Designing a minibinder against a Nocardioides ABM domain protein

The target is an ABM domain-containing protein from Nocardioides, or possibly one domain of it: MYQSAGGTVDDQAHDRTDDGDNDDTVATDASGVLYARTWRLQVDAAPDREAIDMMLDLLLPEVAALPGYRGATMLMDRGSHELCATVYWASLEELEASRTRETNAATGAFVIAAGNRMVTGVHDVVFNVPAPAMANRSLGRD

The starting binder has 68 residues: MAMTREEKIARLRELFRKELDGSEEAIKAVENGDLPEMSPEFKELARELRDGSRSPFFREFFRRILGE

Modelled complex:
Amino acid sequence: MYQSAGGTVDDQAHDRTDDGDNDDTVATDASGVLYARTWRLQVDAAPDREAIDMMLDLLLPEVAALPGYRGATMLMDRGSHELCATVYWASLEELEASRTRETNAATGAFVIAAGNRMVTGVHDVVFNVPAPAMANRSLGRD
Amino acid sequence: MAMTREEKIARLRELFRKELDGSEEAIKAVENGDLPEMSPEFKELARELRDGSRSPFFREFFRRILGE
Repeated sequence: MYQSAGGTVDDQAHDRTDDGDNDDTVATDASGVLYARTWRLQVDAAPDREAIDMMLDLLLPEVAALPGYRGATMLMDRGSHELCATVYWASLEELEASRTRETNAATGAFVIAAGNRMVTGVHDVVFNVPAPAMANRSLGRD
Repeated sequence: MAMTREEKIARLRELFRKELDGSEEAIKAVENGDLPEMSPEFKELARELRDGSRSPFFREFFRRILGE
């Protein structure tokens, strides 16, 4: 039988726009545009593991169940100890629809840095380029 | 009889979701570090977590939650 599915193809060839868009970036496919809300807070010292675990336990169950959730990260600046938590969303509409639940969860998770203001922001994700770790990792799994 | 630490944290998540209001004014107040008054149940759980922890970060967390 032939499955000529149409073209079979292959083409991932993404079309080239002439405006110099990021159409070729590895981190973004044609339908994978991402948006993010960030929460920045200054803490006086690095949170210990118990505090980090509690922040995660307060935040993730609330946001990961919402439509459009696409992941989260938390970074700490090694010099200043500023924390930056980021929650990723598939669309601006879902990011806005999640604002109340996300804000409530982030408040619970991050008020630990009392005495410092939390600062929030909304962002387009300009690129997100994953490492090609799958090829390397499969070799080390035994 | 007594809740585990994990159960207390899960209940706090529920209480944050239920008790923090989603109005624009409330969200902005929280974004500026002003936590609204929480229920007595919330405060009791926060105190229990504080008393069972040695983390300095939990101490300050619960000070803000308890309104102290």

The site is mostly helical. One stretch of the target runs from E50 to E62 and another from R99 to A114, and both mix nonpolar and charged side chains. The binder's first helix spans the two, its second lies near target R99 to T107, and its fourth meets target A51, M54 and I112. Nothing here is measured, as every structure and every change in binding is a model's prediction. Each variant is made from, and compared with, the best design so far, called the parent sequence.

With L35I, the binder is predicted to bind the target about as tightly as before. Position 35 lies in the loop after the binder's second helix, and neither leucine nor isoleucine keeps a steady contact there. Binder E31 gains a salt bridge to target R99 without a clear benefit. The parent stays.

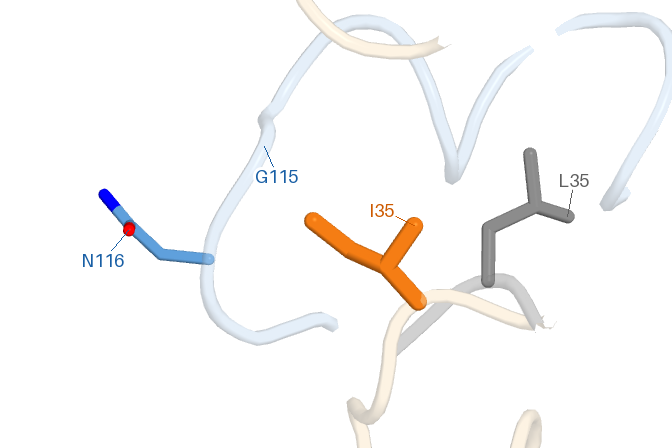
L35I near target G115 and N116, with the old binder laid onto the new pose, the old side chain gray, the new one orange and target residues blue. The close-ups each come from a single predicted structure, whose polar contacts are dashed; the text counts only contacts that most of the models share.

For F61I, predicted binding holds steady against the parent sequence. The phenylalanine, in the binder's fourth helix, rests on target I112, and isoleucine keeps that contact while adding A113. This nonpolar patch seems to accept a branched side chain as readily as a ring. F61 is retained.

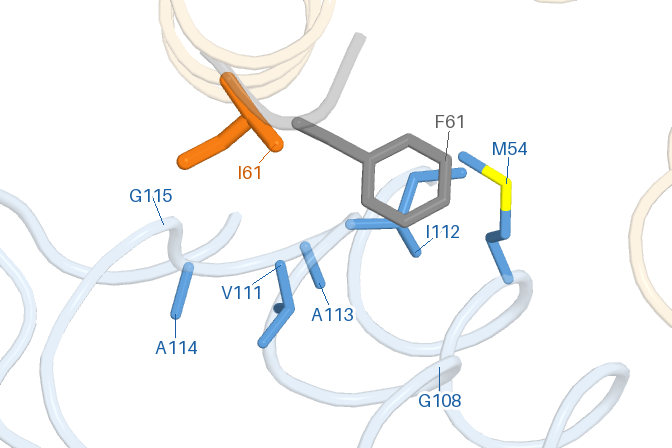
F61I with target I112, A113 and their neighbors.

Once I27M is made, the binder is expected to grip the target about as firmly as the parent does. Both side chains reach from the second helix to target T103. Methionine is longer and more flexible but finds no new partner, and the mutation is not carried forward.

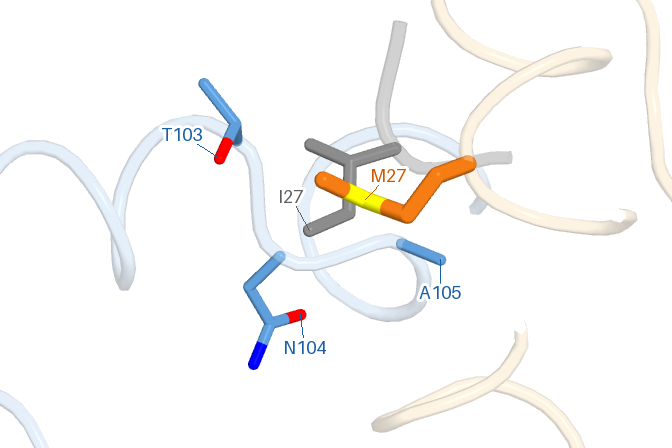
I27M with target T103, N104 and A105, the old binder laid onto the new pose.

With L49K, the binder is predicted to bind less tightly. The leucine, in the third helix, only grazes target M54. The variant's placement on the target is too uncertain for its contacts to be read. A charge may disturb the binder's own packing here, but that is conjecture. L49 stays.

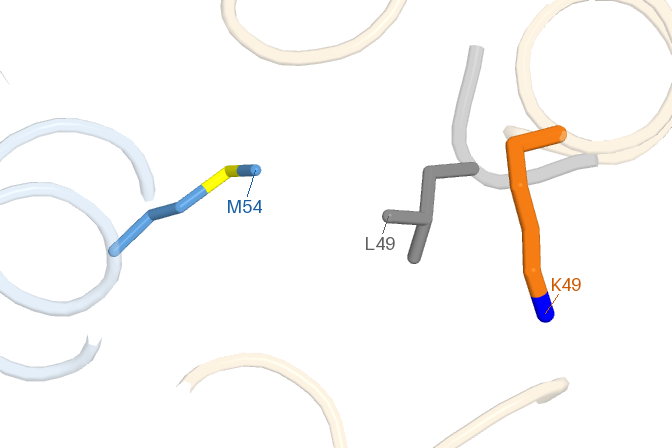
L49K near target M54, with the variant laid onto the earlier design's pose.

For V30A, predicted binding improves over the parent. Valine in the second helix lies against target T107. Alanine preserves that contact, and its backbone now forms a hydrogen bond with T107. Removing the branch plausibly lets the helix settle closer, and alanine also suits a helix better than valine does. This variant becomes the parent sequence.

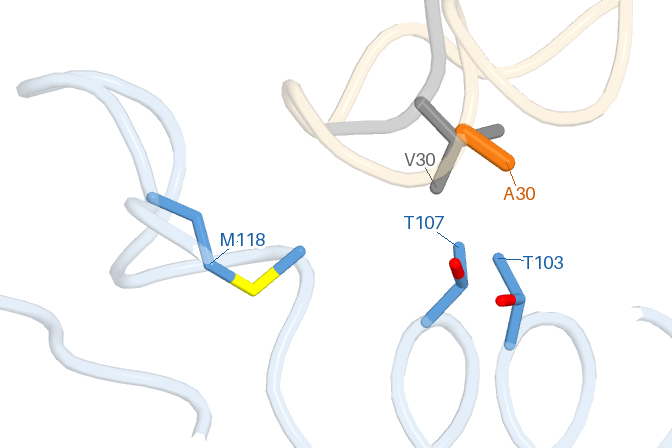
V30A with target T103, T107 and M118.

Once R13L is made, the binder is expected to grip the target far more loosely. From the first helix, arginine lays its long chain across target L58, P61 and E62, forms a hydrogen bond to the backbone of D57, and makes a salt bridge with E62. Leucine can form neither polar interaction with its side chain, and the residue instead meets target L59 and N104. Distant contacts change too: binder I27 leaves target T103, and binder F62 leaves target M54. The arginine therefore seems to set the position of the whole binder, and it is kept.

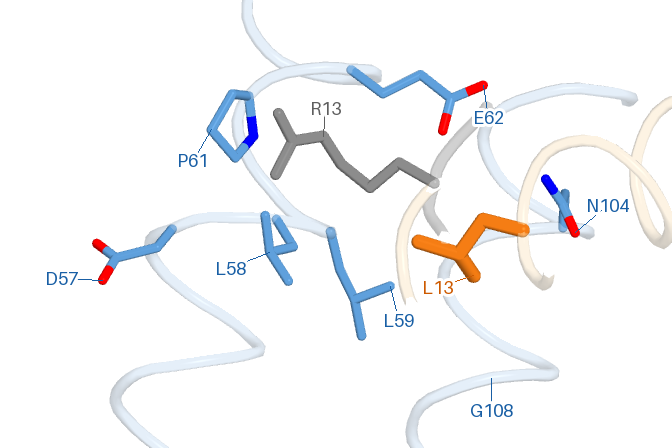
R13L with target D57, L58, L59, P61, E62 and N104.

With E31Q, the binder is predicted to bind less tightly. In the current parent, this second-helix glutamate touches target W39 and T120 and pairs with R99. Glutamine has nearly the same shape without the charge, and it gives up these partners for target V111. Binder F16 and I27 also lose touch with target G108 and R99, respectively. The charge probably helps hold this edge in place, and E31 stays.

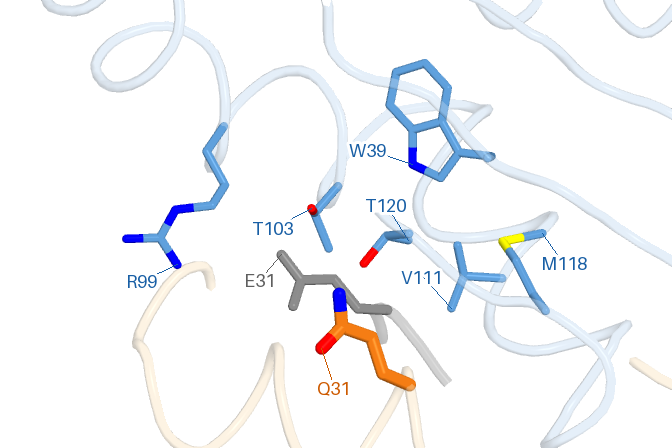
E31Q with target W39, R99, V111 and T120.

For E31L, predicted binding deteriorates against the parent. Leucine also turns to target V111 and abandons the glutamate's partners. Binder G22 gains a backbone hydrogen bond to target N104, but binder L20 slips off N104 and I27 off R99 and T103. A polar and a nonpolar replacement thus fare alike, which points to the lost negative charge. The parent is unchanged.

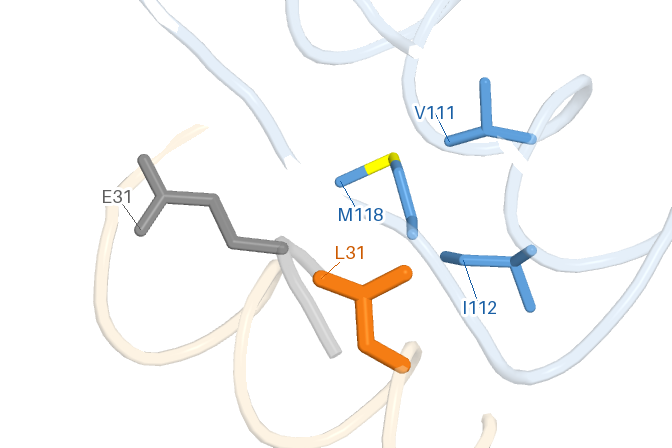
E31L with target V111, I112 and M118, the old binder laid onto the new pose.

Once R64K is made, the binder is expected to hold the target about as tightly as the parent does. Arginine, late in the fourth helix, leans on target I112, whereas lysine has no lasting contact. Binder L49 also replaces F62 against target M54. The contact between position 64 and I112 appears dispensable, but with no gain, R64 remains.

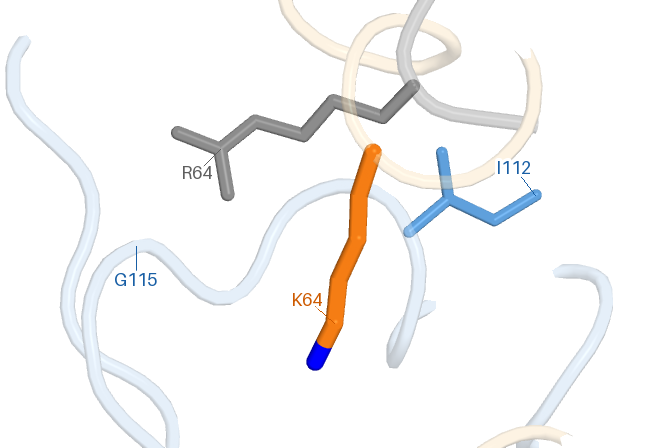
R64K with target I112 and G115.

With R64M, the binder is predicted to bind less tightly. Methionine rests on target A113 instead of I112. Binder F16 and F57 reach target A109 and L83, while binder R17 and E31 leave target R101 and T120. Since lysine is tolerated, positive charge may matter here, perhaps because the target is acidic overall, though the contacts do not establish this. The mutation is dropped.

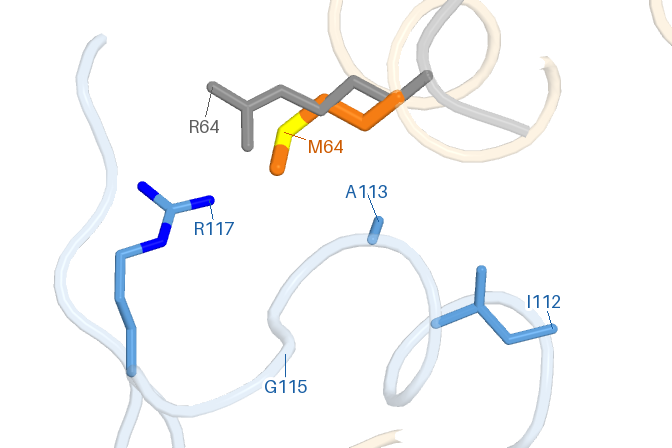
R64M with target I112, A113, G115 and R117.

For I9F, predicted binding falls below that of the parent. Both residues extend from the first helix to target M54 and D57, so the contacts do not explain the loss. The ring may simply be too bulky for the space. I9 stays.

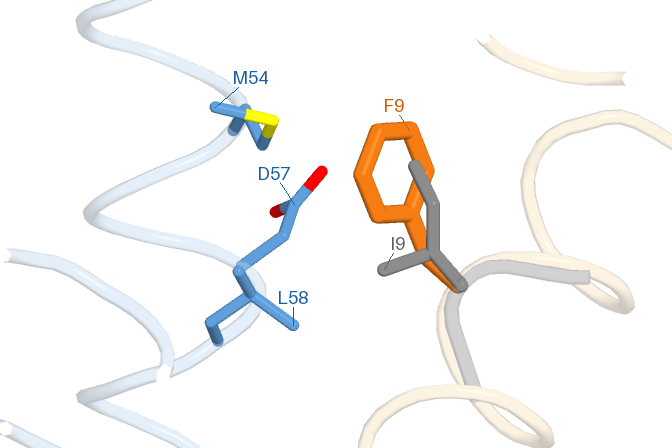
I9F with target M54, D57 and L58.

Once L35Q is made, the binder is expected to grip more loosely. In the parent that carries V30A, this loop leucine now sits against target T107 and V111. Glutamine only brushes V111, and binder I27 and E31 lose target R99 and T120, despite a new salt bridge from binder D21 to target R101. A polar amide is probably a poor cover for this largely nonpolar patch. L35 is retained.

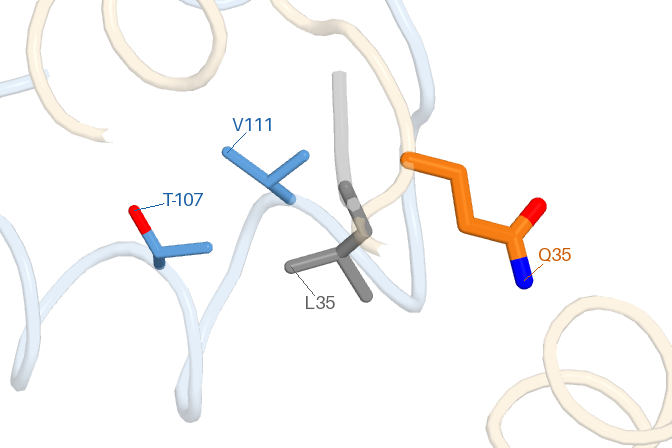
L35Q with target T107 and V111.

With A30G, the binder is predicted to bind just about as tightly. Glycine keeps the backbone hydrogen bond to target T107 but loses the packing that alanine supplies. Taken with V30A, this suggests that a close backbone approach matters more here than side-chain contact. A30 stays in the parent.

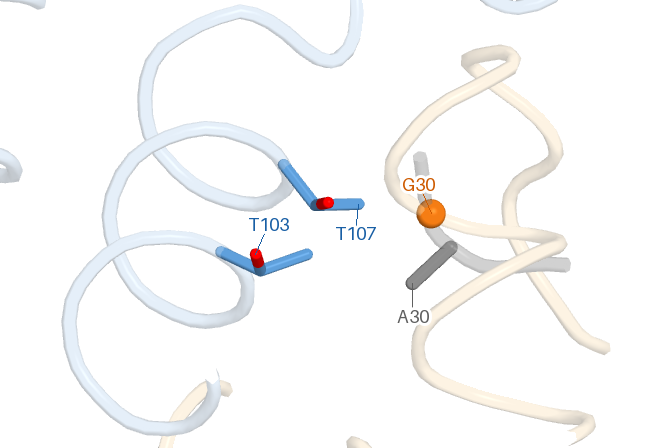
A30G with target T103 and T107.

For G33Y, predicted binding weakens relative to the parent. The glycine, in the loop just past the second helix, lightly touches target V111 and M118. Tyrosine settles on M118, but binder I27 and E31 again lose target R99 and T120. The ring may displace the helix end, or the turn may need glycine's backbone freedom. The mutation is set aside.

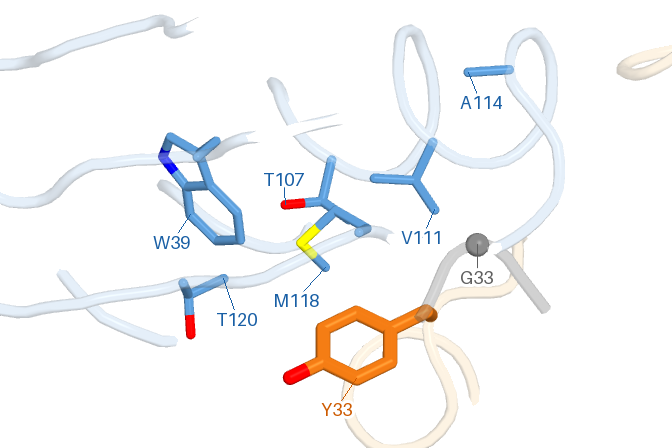
G33Y with target V111, M118, T120 and their neighbors.

Once L35F is made, the binder is expected to hold the target more loosely. Phenylalanine keeps leucine's contact with target T107 but trades V111 for I112. Being nonpolar is apparently not enough. With glutamine also worse, and isoleucine neutral in the earlier parent, a medium-sized aliphatic side chain seems to fit best. L35 stays.

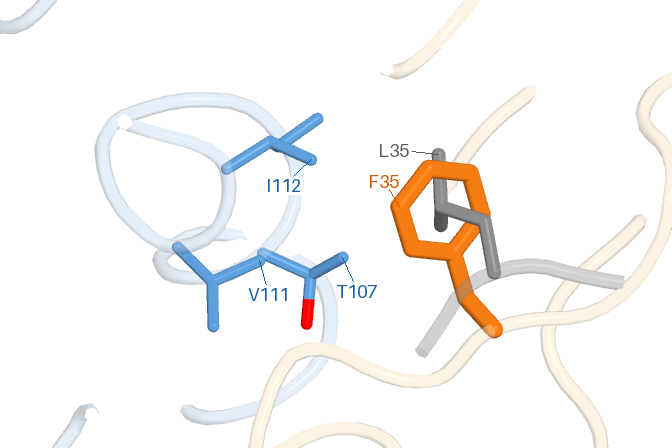
L35F with target T107, V111 and I112.

With F58V, the binder is predicted to bind more tightly. The phenylalanine, in the fourth helix, lies on target E50 and M54. Valine keeps both and adds A51, although binder I27 loses target R99. Alanine offers only a shallow surface, and the smaller valine plausibly nestles against it more closely than the ring can. This variant becomes the parent sequence.

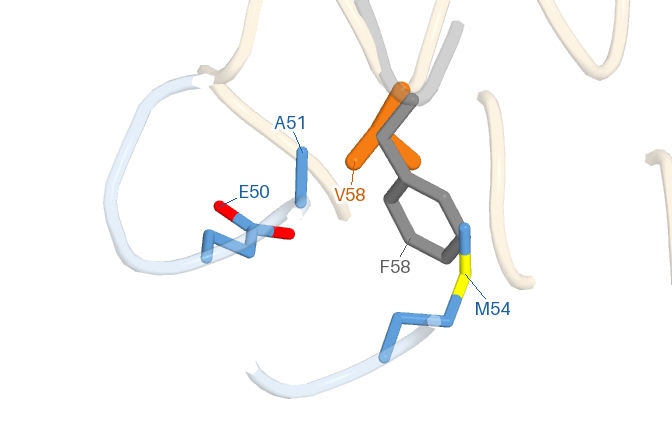
F58V with target E50, A51 and M54.

For G22D, predicted binding is essentially level with the parent. The glycine, in the loop between the first two helices, skims target T100 and N104. Aspartate makes firmer contact with T100 and binder L12 reaches target L58, but binder L20 loses its backbone hydrogen bond to target N104. The gains and the loss may cancel, and G22 is kept.

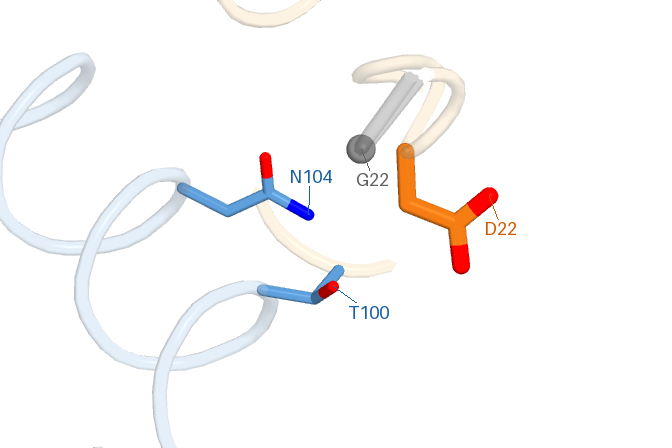
G22D with target T100 and N104.

Once F62M is made, the binder is expected to grip more tightly than the parent does. Both residues reach from the fourth helix to target M54, so the difference appears nearby, where binder I9 gains contact with target M54 and binder F57 with target M55. A flexible chain in place of a rigid ring may let these neighbors pack better. The mutation is kept.

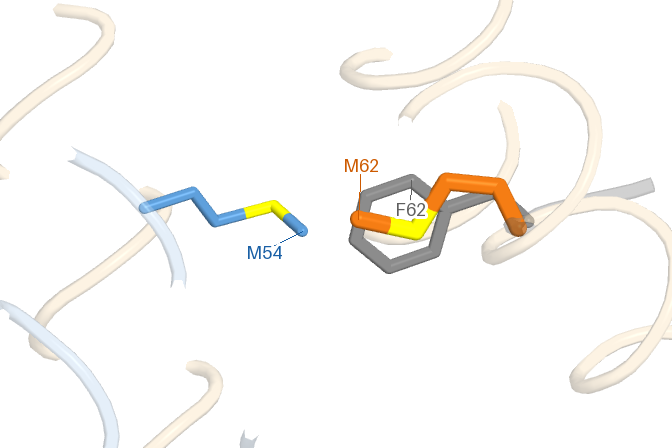
F62M with target M54.

The best design combines V30A, F58V and F62M. It is predicted to bind far better than the start, and its interface is modelled with confidence: MAMTREEKIARLRELFRKELDGSEEAIKAAENGDLPEMSPEFKELARELRDGSRSPFVREFMRRILGE

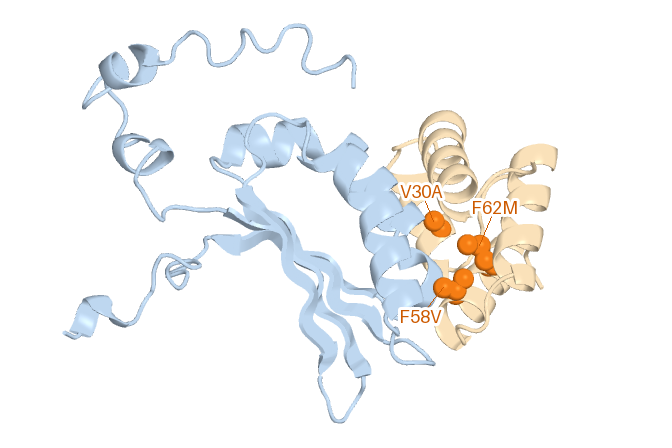
The final complex, with the target pale blue, the binder pale orange and the side chains that differ from the start as orange spheres.

For this target, the predictions favor close nonpolar packing bordered by charged side chains. Target A51, M54, M55 and I112 take binder I9, F16, F57, V58, F61, M62 and I65 between them. Valine at 58 and methionine at 62 are preferred to phenylalanine, while 61 accepts isoleucine too. Target T107 favors alanine or glycine at binder position 30, with leucine nearby at 35.

Among the binder's charged residues, R13 has the strongest support, bridging the backbone of target D57 and the side chain of E62. A glutamate at 31 and a positive residue at 64 are also favored. In the final model, E31 rests on target M118 instead of pairing with R99, and R64 pairs with target D44. Binder R5, R17 and E24 form salt bridges with target E50, E62 and R99, respectively, though these positions are not varied.

The predictions argue against neutralizing binder positions 13, 31 or 64, placing lysine at 49 or glutamine at 35, and introducing aromatic rings at 9, 33 or 35. Every gain in predicted binding here comes from a smaller or more flexible nonpolar side chain at a position already touching the target.